User: The target is bacterial translation initiation factor IF-3.

Target sequence: MDKTTRINERIRVREVRLVEADGGQGGIVPIEEALRKAQELQLDLVEVAPTAKPPVCRIMDFGKFLYQQKKKAHESKKKQKIIHVKEVKFRPNIDEHDYDFKLKNAIRFLGEGDKVKATVQFRGREMARQDLGHKLLKRFEADLGEHGVLESSPEMAGNRMHVIFGPPRHSGGAKKASSDSGAGESQG

Starting nanobody: EVQLVESGGGLVQPGGSLTLSCAASGKNINLNIVAWYRQAPGKKRELVAGIFGVDLIVYADSVKGRFTISRDNAKNSVYLQMNSLRAEDTAVYYCAVGEPYFFNPSHWGQGTLVTVSS

Co-folded model of the target and the binder:
Amino acid sequence: MDKTTRINERIRVREVRLVEADGGQGGIVPIEEALRKAQELQLDLVEVAPTAKPPVCRIMDFGKFLYQQKKKAHESKKKQKIIHVKEVKFRPNIDEHDYDFKLKNAIRFLGEGDKVKATVQFRGREMARQDLGHKLLKRFEADLGEHGVLESSPEMAGNRMHVIFGPPRHSGGAKKASSDSGAGESQG
Amino acid sequence: EVQLVESGGGLVQPGGSLTLSCAASGKNINLNIVAWYRQAPGKKRELVAGIFGVDLIVYADSVKGRFTISRDNAKNSVYLQMNSLRAEDTAVYYCAVGEPYFFNPSHWGQGTLVTVSS
């Protein structure tokens, strides 16, 4: 896949959806008109949504855009903690010992600042009993209590039902992440 | 590597609403382009909505006014609010992410099915 942003004459389509330099919507116009407008402003025509139909192009100073994006990426890298999504898998008829183990792990993951994807996997005729999956995930939500916040409703994807939980807003649980404050190299 | 997990799909009646979520992991995506695509049976994958830069949000004409894309950088997540759903909105919806310097998506989720039927 071509990862290079197309600008100006490298944009090879008949029509584009134009976004003006000020952000205004210029509608669908021929490529020649879009190029002319960019040239009149001594700016670039940049293909910002190449897979749109028609492609979306914006008039901007592309050099300035790249500089600003590079600067923001550098600043974001210094501050950002990577958030992981940990998956916890269940069968519809999970036994109590295995359930408790998975619950304890989920609480630990949430306490560390990660998200938890709780997945119920159905096999064969179990697909007729999706009510058991809903019941299990409802129980899991209740048992997580203050340790987790539901971020999605239950969803079937093939033979799996899942929900996403996030850490609590005020971080009531223990945090592994508080002892690991660095990002990137050895020192953050 | 970035991993994308969609959720929120399901069966809904015409006129109903759904909220799709996309949880990203492995990499912070707050400066990336983010988008939702969909693919109906027998059709090509098409852009539904995207955040293509700091101040550029694009919607397909067929969903404009009904769908809203948003992101929550603190949760490393992307959302698609779908209102006034129609039968023609039935499709597998994909979350997609591109590099900050490139507007083409480079990573895709597994998809979440949305079925709009009476």

All structures and binding changes here are computational predictions, not laboratory measurements.

What does F103P do as the first step?

Model: With F103P, computed binding goes down. Phe103, in the binder's CDR3 loop, rests against target Thr5, Val48 and Phe65. Removing its ring may cost hydrophobic contact in this version of the loop, but the variant cannot be placed reliably enough to tell. The starting nanobody remains the parent sequence, the best so far and the base for the next edit.

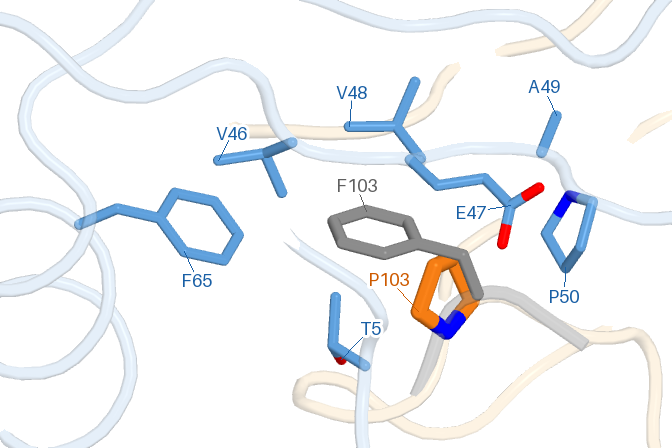
F103P near target Thr5, Val48 and Phe65, with the old side chain gray, the new one orange and target residues blue. Here and below, any dashes link polar atoms that lie close in one sampled model; the text follows the consensus of the predictions, so the two can differ.

User: What about P100T?

Model: P100T leaves predicted affinity about the same. The binder's Pro100, in CDR3, only grazes target Phe65 and Gln69, so there may be little to lose. Where the threonine sits is uncertain, and the edit is not kept.

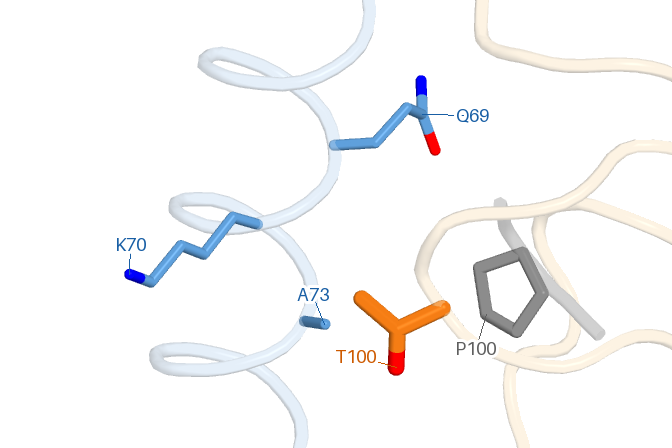
P100T with target Gln69, Lys70 and Ala73.

User: How does G26E fare?

Model: The predicted effect of G26E is roughly neutral. Gly26, in the binder's CDR1, brushes target Ile83. With glutamate there, the binder shifts on the target and the new acidic side chain finds no lasting partner. The parent sequence keeps glycine.

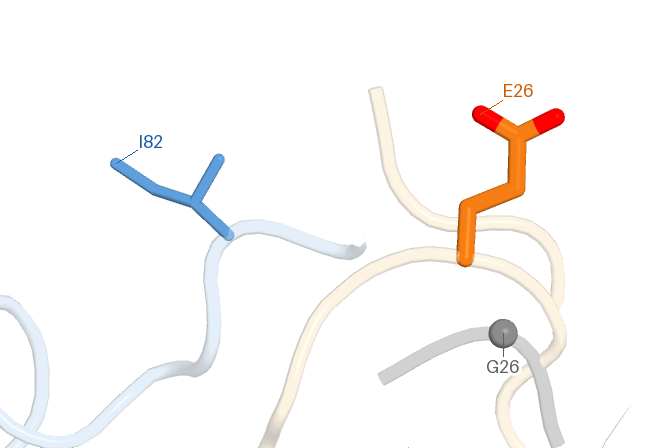
G26E beside target Ile82.

User: And F103P+N104T?

Model: F103P+N104T is predicted to diminish binding. Along with the Phe103 ring, the binder gives up Asn104, which hydrogen-bonds to the backbone of target Asp2 and lies against target Pro50. The new contacts are unclear. Threonine does not rescue the proline edit, though its own effect is not isolated. Neither edit is carried forward.

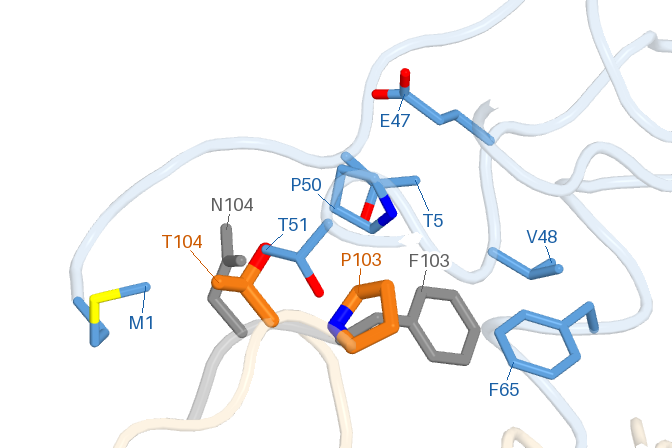
F103P+N104T with target Thr5, Val48, Pro50 and Phe65.

User: What happens with F102S?

Model: Predicted affinity increases with F102S. The binder's Phe102, in CDR3, lies against target Lys3 and Thr4, whereas serine only skims target Thr5. Elsewhere, binder Gly26 gains a backbone-to-backbone hydrogen bond with target Ile83. A small polar residue may suit this polar stretch of the target and let the binder settle differently. This variant becomes the parent sequence.

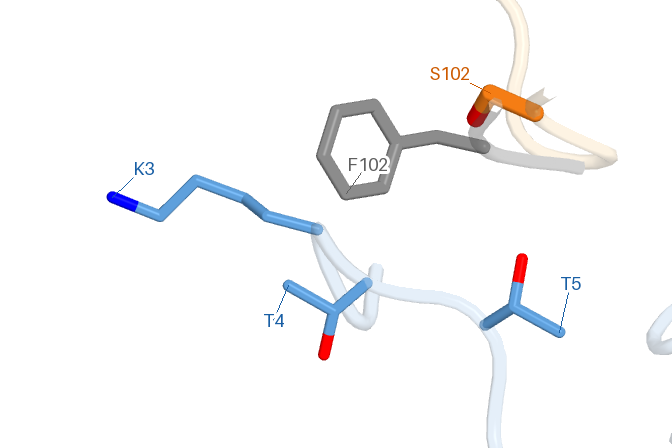
F102S alongside target Lys3, Thr4 and Thr5.

User: What does F103I do on that parent sequence?

Model: F103I sends computed binding sharply down. Binder Phe103 now sits against target Thr5, Val46, Val48 and Phe65, and the isoleucine variant has no dependable placement. Hydrophobicity alone seems insufficient here; a side chain that branches close to the backbone may fit poorly. The edit is dropped.

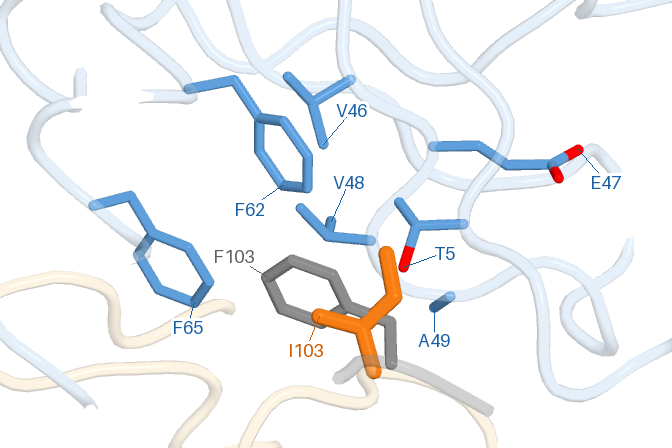
F103I among target Thr5, Val46, Val48 and Phe65.

User: What is the effect of N28A?

Model: N28A makes little difference to computed binding. Asn28, in the binder's CDR1, touches and hydrogen-bonds to target Gln80, while alanine holds no stable contact. The bond from binder Pro100's backbone to target Gln69 also disappears. These interactions appear dispensable, perhaps because water can replace them. The parent sequence is unchanged.

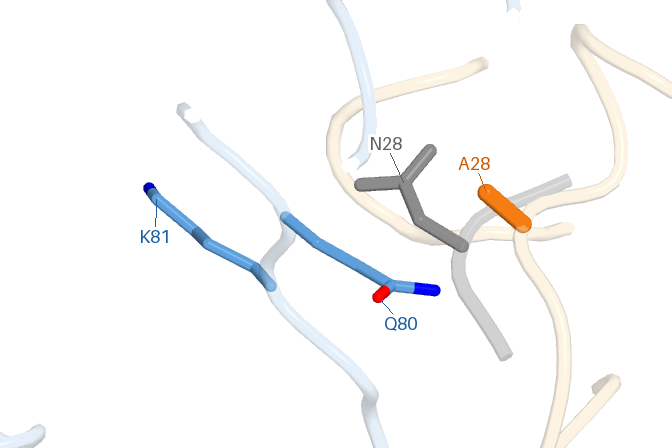
N28A near target Gln80 and Lys81.

User: And if the step is G26S?

Model: Predicted affinity holds about level with G26S. The binder shifts, and serine does not replace glycine's backbone bond to target Ile83. Binder Ser25, Asn28 and Leu31 also lose their packing against target Val85, Gln80 and Lys72, respectively. The contacts do not explain why this costs so little. Glycine stays.

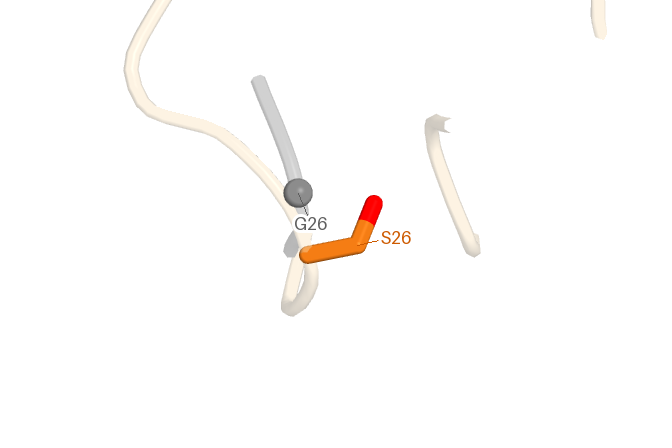
G26S, with the old binder laid onto the new pose and no target residue close enough to draw.

User: How about F52Q+Y101S?

Model: The predicted effect of F52Q+Y101S is strongly negative. In the parent sequence, Phe52 in CDR2 covers target Val48 and Ala49, and Tyr101 in CDR3 leans on target Leu66. Swapping both rings for smaller polar groups plausibly leaves those nonpolar surfaces poorly matched. The variant's arrangement is uncertain, however, and neither edit can be blamed alone. Both are set aside.

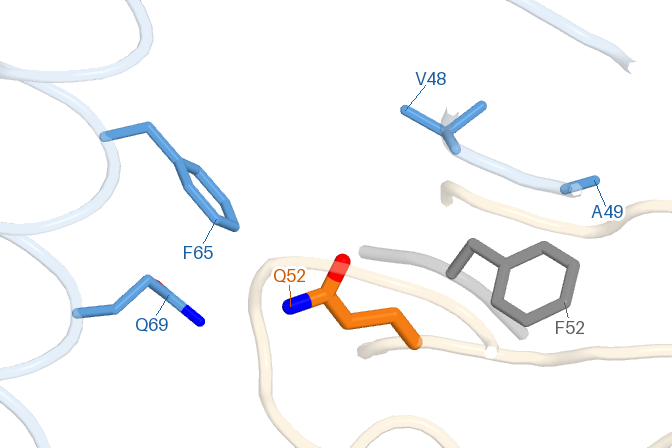
F52Q, with the variant laid onto the earlier design's pose, near target Val48, Ala49, Phe65 and Gln69.

User: What does G26L give?

Model: Computed binding is essentially unchanged by G26L. Leucine makes only glancing contact with target Gln80 through Ile83, in place of glycine's backbone bond. Binder Ser25 loses its packing with target Val85, and binder Pro100 its bond to target Gln69. Position 26 thus seems to tolerate acidic, polar and hydrophobic residues alike. The parent sequence stands.

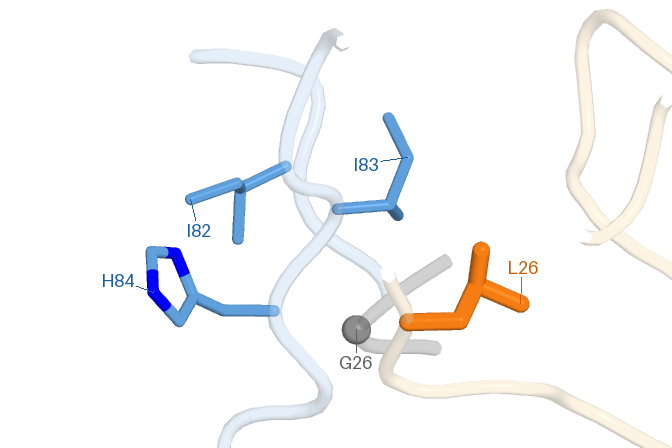
G26L beside target Ile82, Ile83 and His84.

User: What comes of F52Y+V58W?

Model: Predicted affinity decreases steeply with F52Y+V58W. Both positions lie in the binder's CDR2, where Phe52 meets target Val48 and Ala49, and Val58 meets target Val56. Tyrosine adds only a hydroxyl, while tryptophan adds considerable bulk. Crowding is possible, but the modelled complex is unreliable and this step does not separate the edits. The pair is not kept.

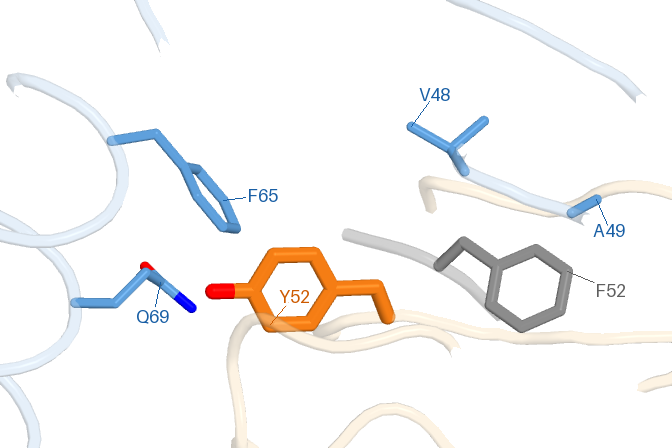
F52Y, with the variant laid onto the earlier design's pose, near target Val48, Ala49, Phe65 and Gln69.

User: And F52Y alone?

Model: F52Y is predicted to boost binding, and it joins the parent sequence. Tyrosine covers target Val48 and Ala49 just as phenylalanine does, so the contacts do not explain the gain. The result does point to V58W, alone or in combination with tyrosine, as the source of the previous loss.

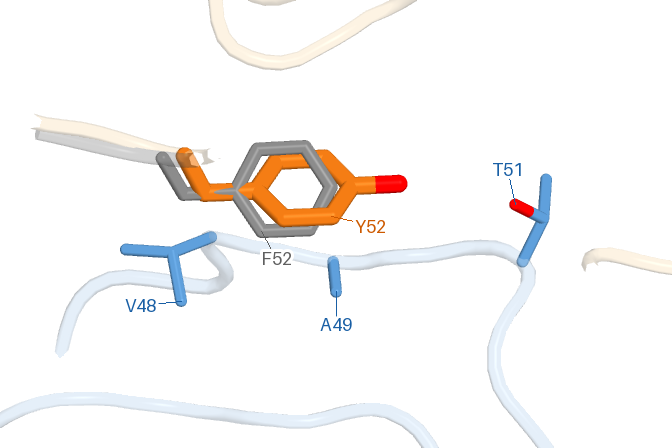
F52Y with target Val48, Ala49 and Thr51.

User: What happens with D55Q?

Model: Computed binding goes far down with D55Q. Asp55, in the binder's CDR2, forms a salt bridge with target Arg58, while neutral glutamine finds no regular partner. Binder Ser25 and Gly26 also lose hydrogen bonds to the backbone of target Val85 and Ile83, and binder Leu47 comes away from target Thr51. The charge pair may help orient the whole binder. Aspartate is retained.

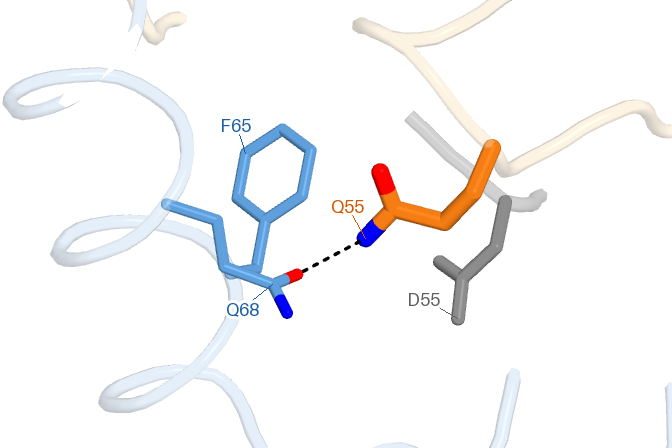
D55Q, with the old binder laid onto the new pose, near target Phe65 and Gln68.

User: How does V54P fare?

Model: The predicted effect of V54P is positive. Val54, in the binder's CDR2, has only marginal contact with target Lys72, and proline has no persistent contact at all. Since proline restricts the backbone, it may favor a useful loop shape, although the contacts cannot confirm this. V54P enters the parent sequence.

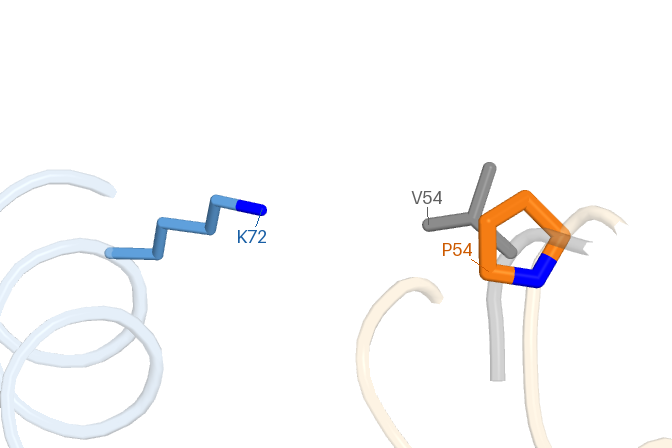
V54P near target Lys72.

User: What about Y101T+F103P?

Model: With Y101T+F103P, computed binding goes up, and both edits are carried forward. Binder Tyr101 lies against target Lys70 beforehand; threonine instead contacts target Leu66 and Gln69 and bonds through its backbone to target Thr5. At binder position 103, the ring's contacts with target Val46, Val48 and Phe65 give way to proline's with Thr5 and Pro50. Binder Leu31 gains contact with target Ser76, and binder Pro100 trades its hydrogen bond to target Gln69 for packing.

F103P is unfavorable in the starting nanobody, so its effect may depend on its surroundings, which now include smaller residues at 101 and 102. Neither edit can take the credit alone.

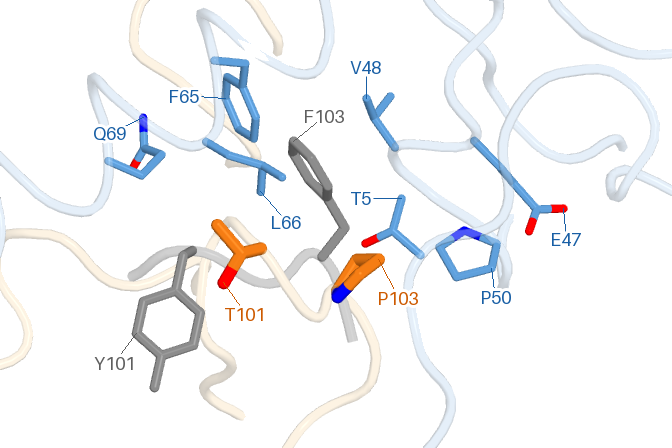
Y101T+F103P with target Thr5, Pro50, Phe65, Leu66 and Gln69.

User: What does P103A do?

Model: P103A leaves predicted affinity about where it is. Alanine keeps proline's contact with target Pro50 but not with Thr5. Binder Leu56 picks up target Val56, while binder Leu31 loses target Ser76. Proline's rigidity therefore seems unnecessary in this loop, but the parent sequence keeps it.

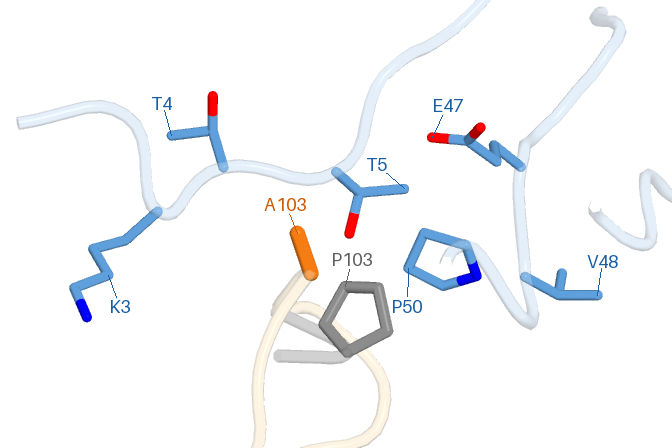
P103A near target Thr5, Val48 and Pro50.

User: And Y52F?

Model: Y52F is predicted to diminish binding greatly. Binder Tyr52 spans target Val48 and Ala49, whereas phenylalanine now reaches only Ala49. Binder Ser102 also loses its hydrogen bond to the backbone of target Lys3. The hydroxyl shows no bond of its own to the target, so it may act by positioning the ring. Tyrosine stays.

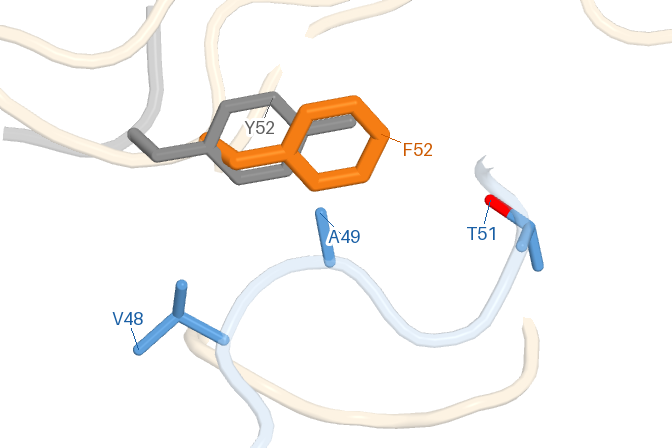
Y52F with target Val48, Ala49 and Thr51.

User: Which design is best overall?

Model: The best carries F52Y+V54P+Y101T+F102S+F103P. Its computed binding is far above that of the starting nanobody, and its interface is predicted with confidence.

Its sequence is: EVQLVESGGGLVQPGGSLTLSCAASGKNINLNIVAWYRQAPGKKRELVAGIYGPDLIVYADSVKGRFTISRDNAKNSVYLQMNSLRAEDTAVYYCAVGEPTSPNPSHWGQGTLVTVSS

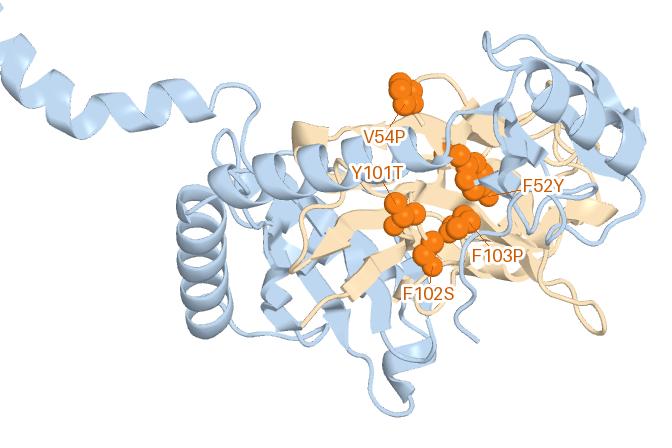
The whole final complex, with the target pale blue, the binder pale orange and the side chains that differ from the start as orange spheres.

User: What does this target want from a binder?

Model: The predictions favor a CDR2 that matches the nonpolar surface of target Val48, Ala49 and Val56, using binder Tyr52, Leu56 and Val58. Tyrosine beats phenylalanine at 52 in both direct comparisons. Proline is preferred to valine at 54, and aspartate to glutamine at 55, although the salt bridge to target Arg58 does not appear among the final contacts.

In CDR3, they favor compact residues: threonine at 101, serine at 102, and proline or alanine at 103, facing target Lys3, Thr5, Pro50, Leu66 and Gln69. These are best treated as a set.

Binder positions 26 and 28 tolerate the edits tried without benefiting. The framework also makes modelled contacts, including binder Tyr37 with target Thr51 and binder Asp61 with target Arg17, but no step tests their importance.

The predictions argue against removing the binder's hydroxyl at 52 or its charge at 55, pairing tryptophan at 58 with Tyr52, making F52Q+Y101S, or putting proline or isoleucine at 103 while Tyr101 remains.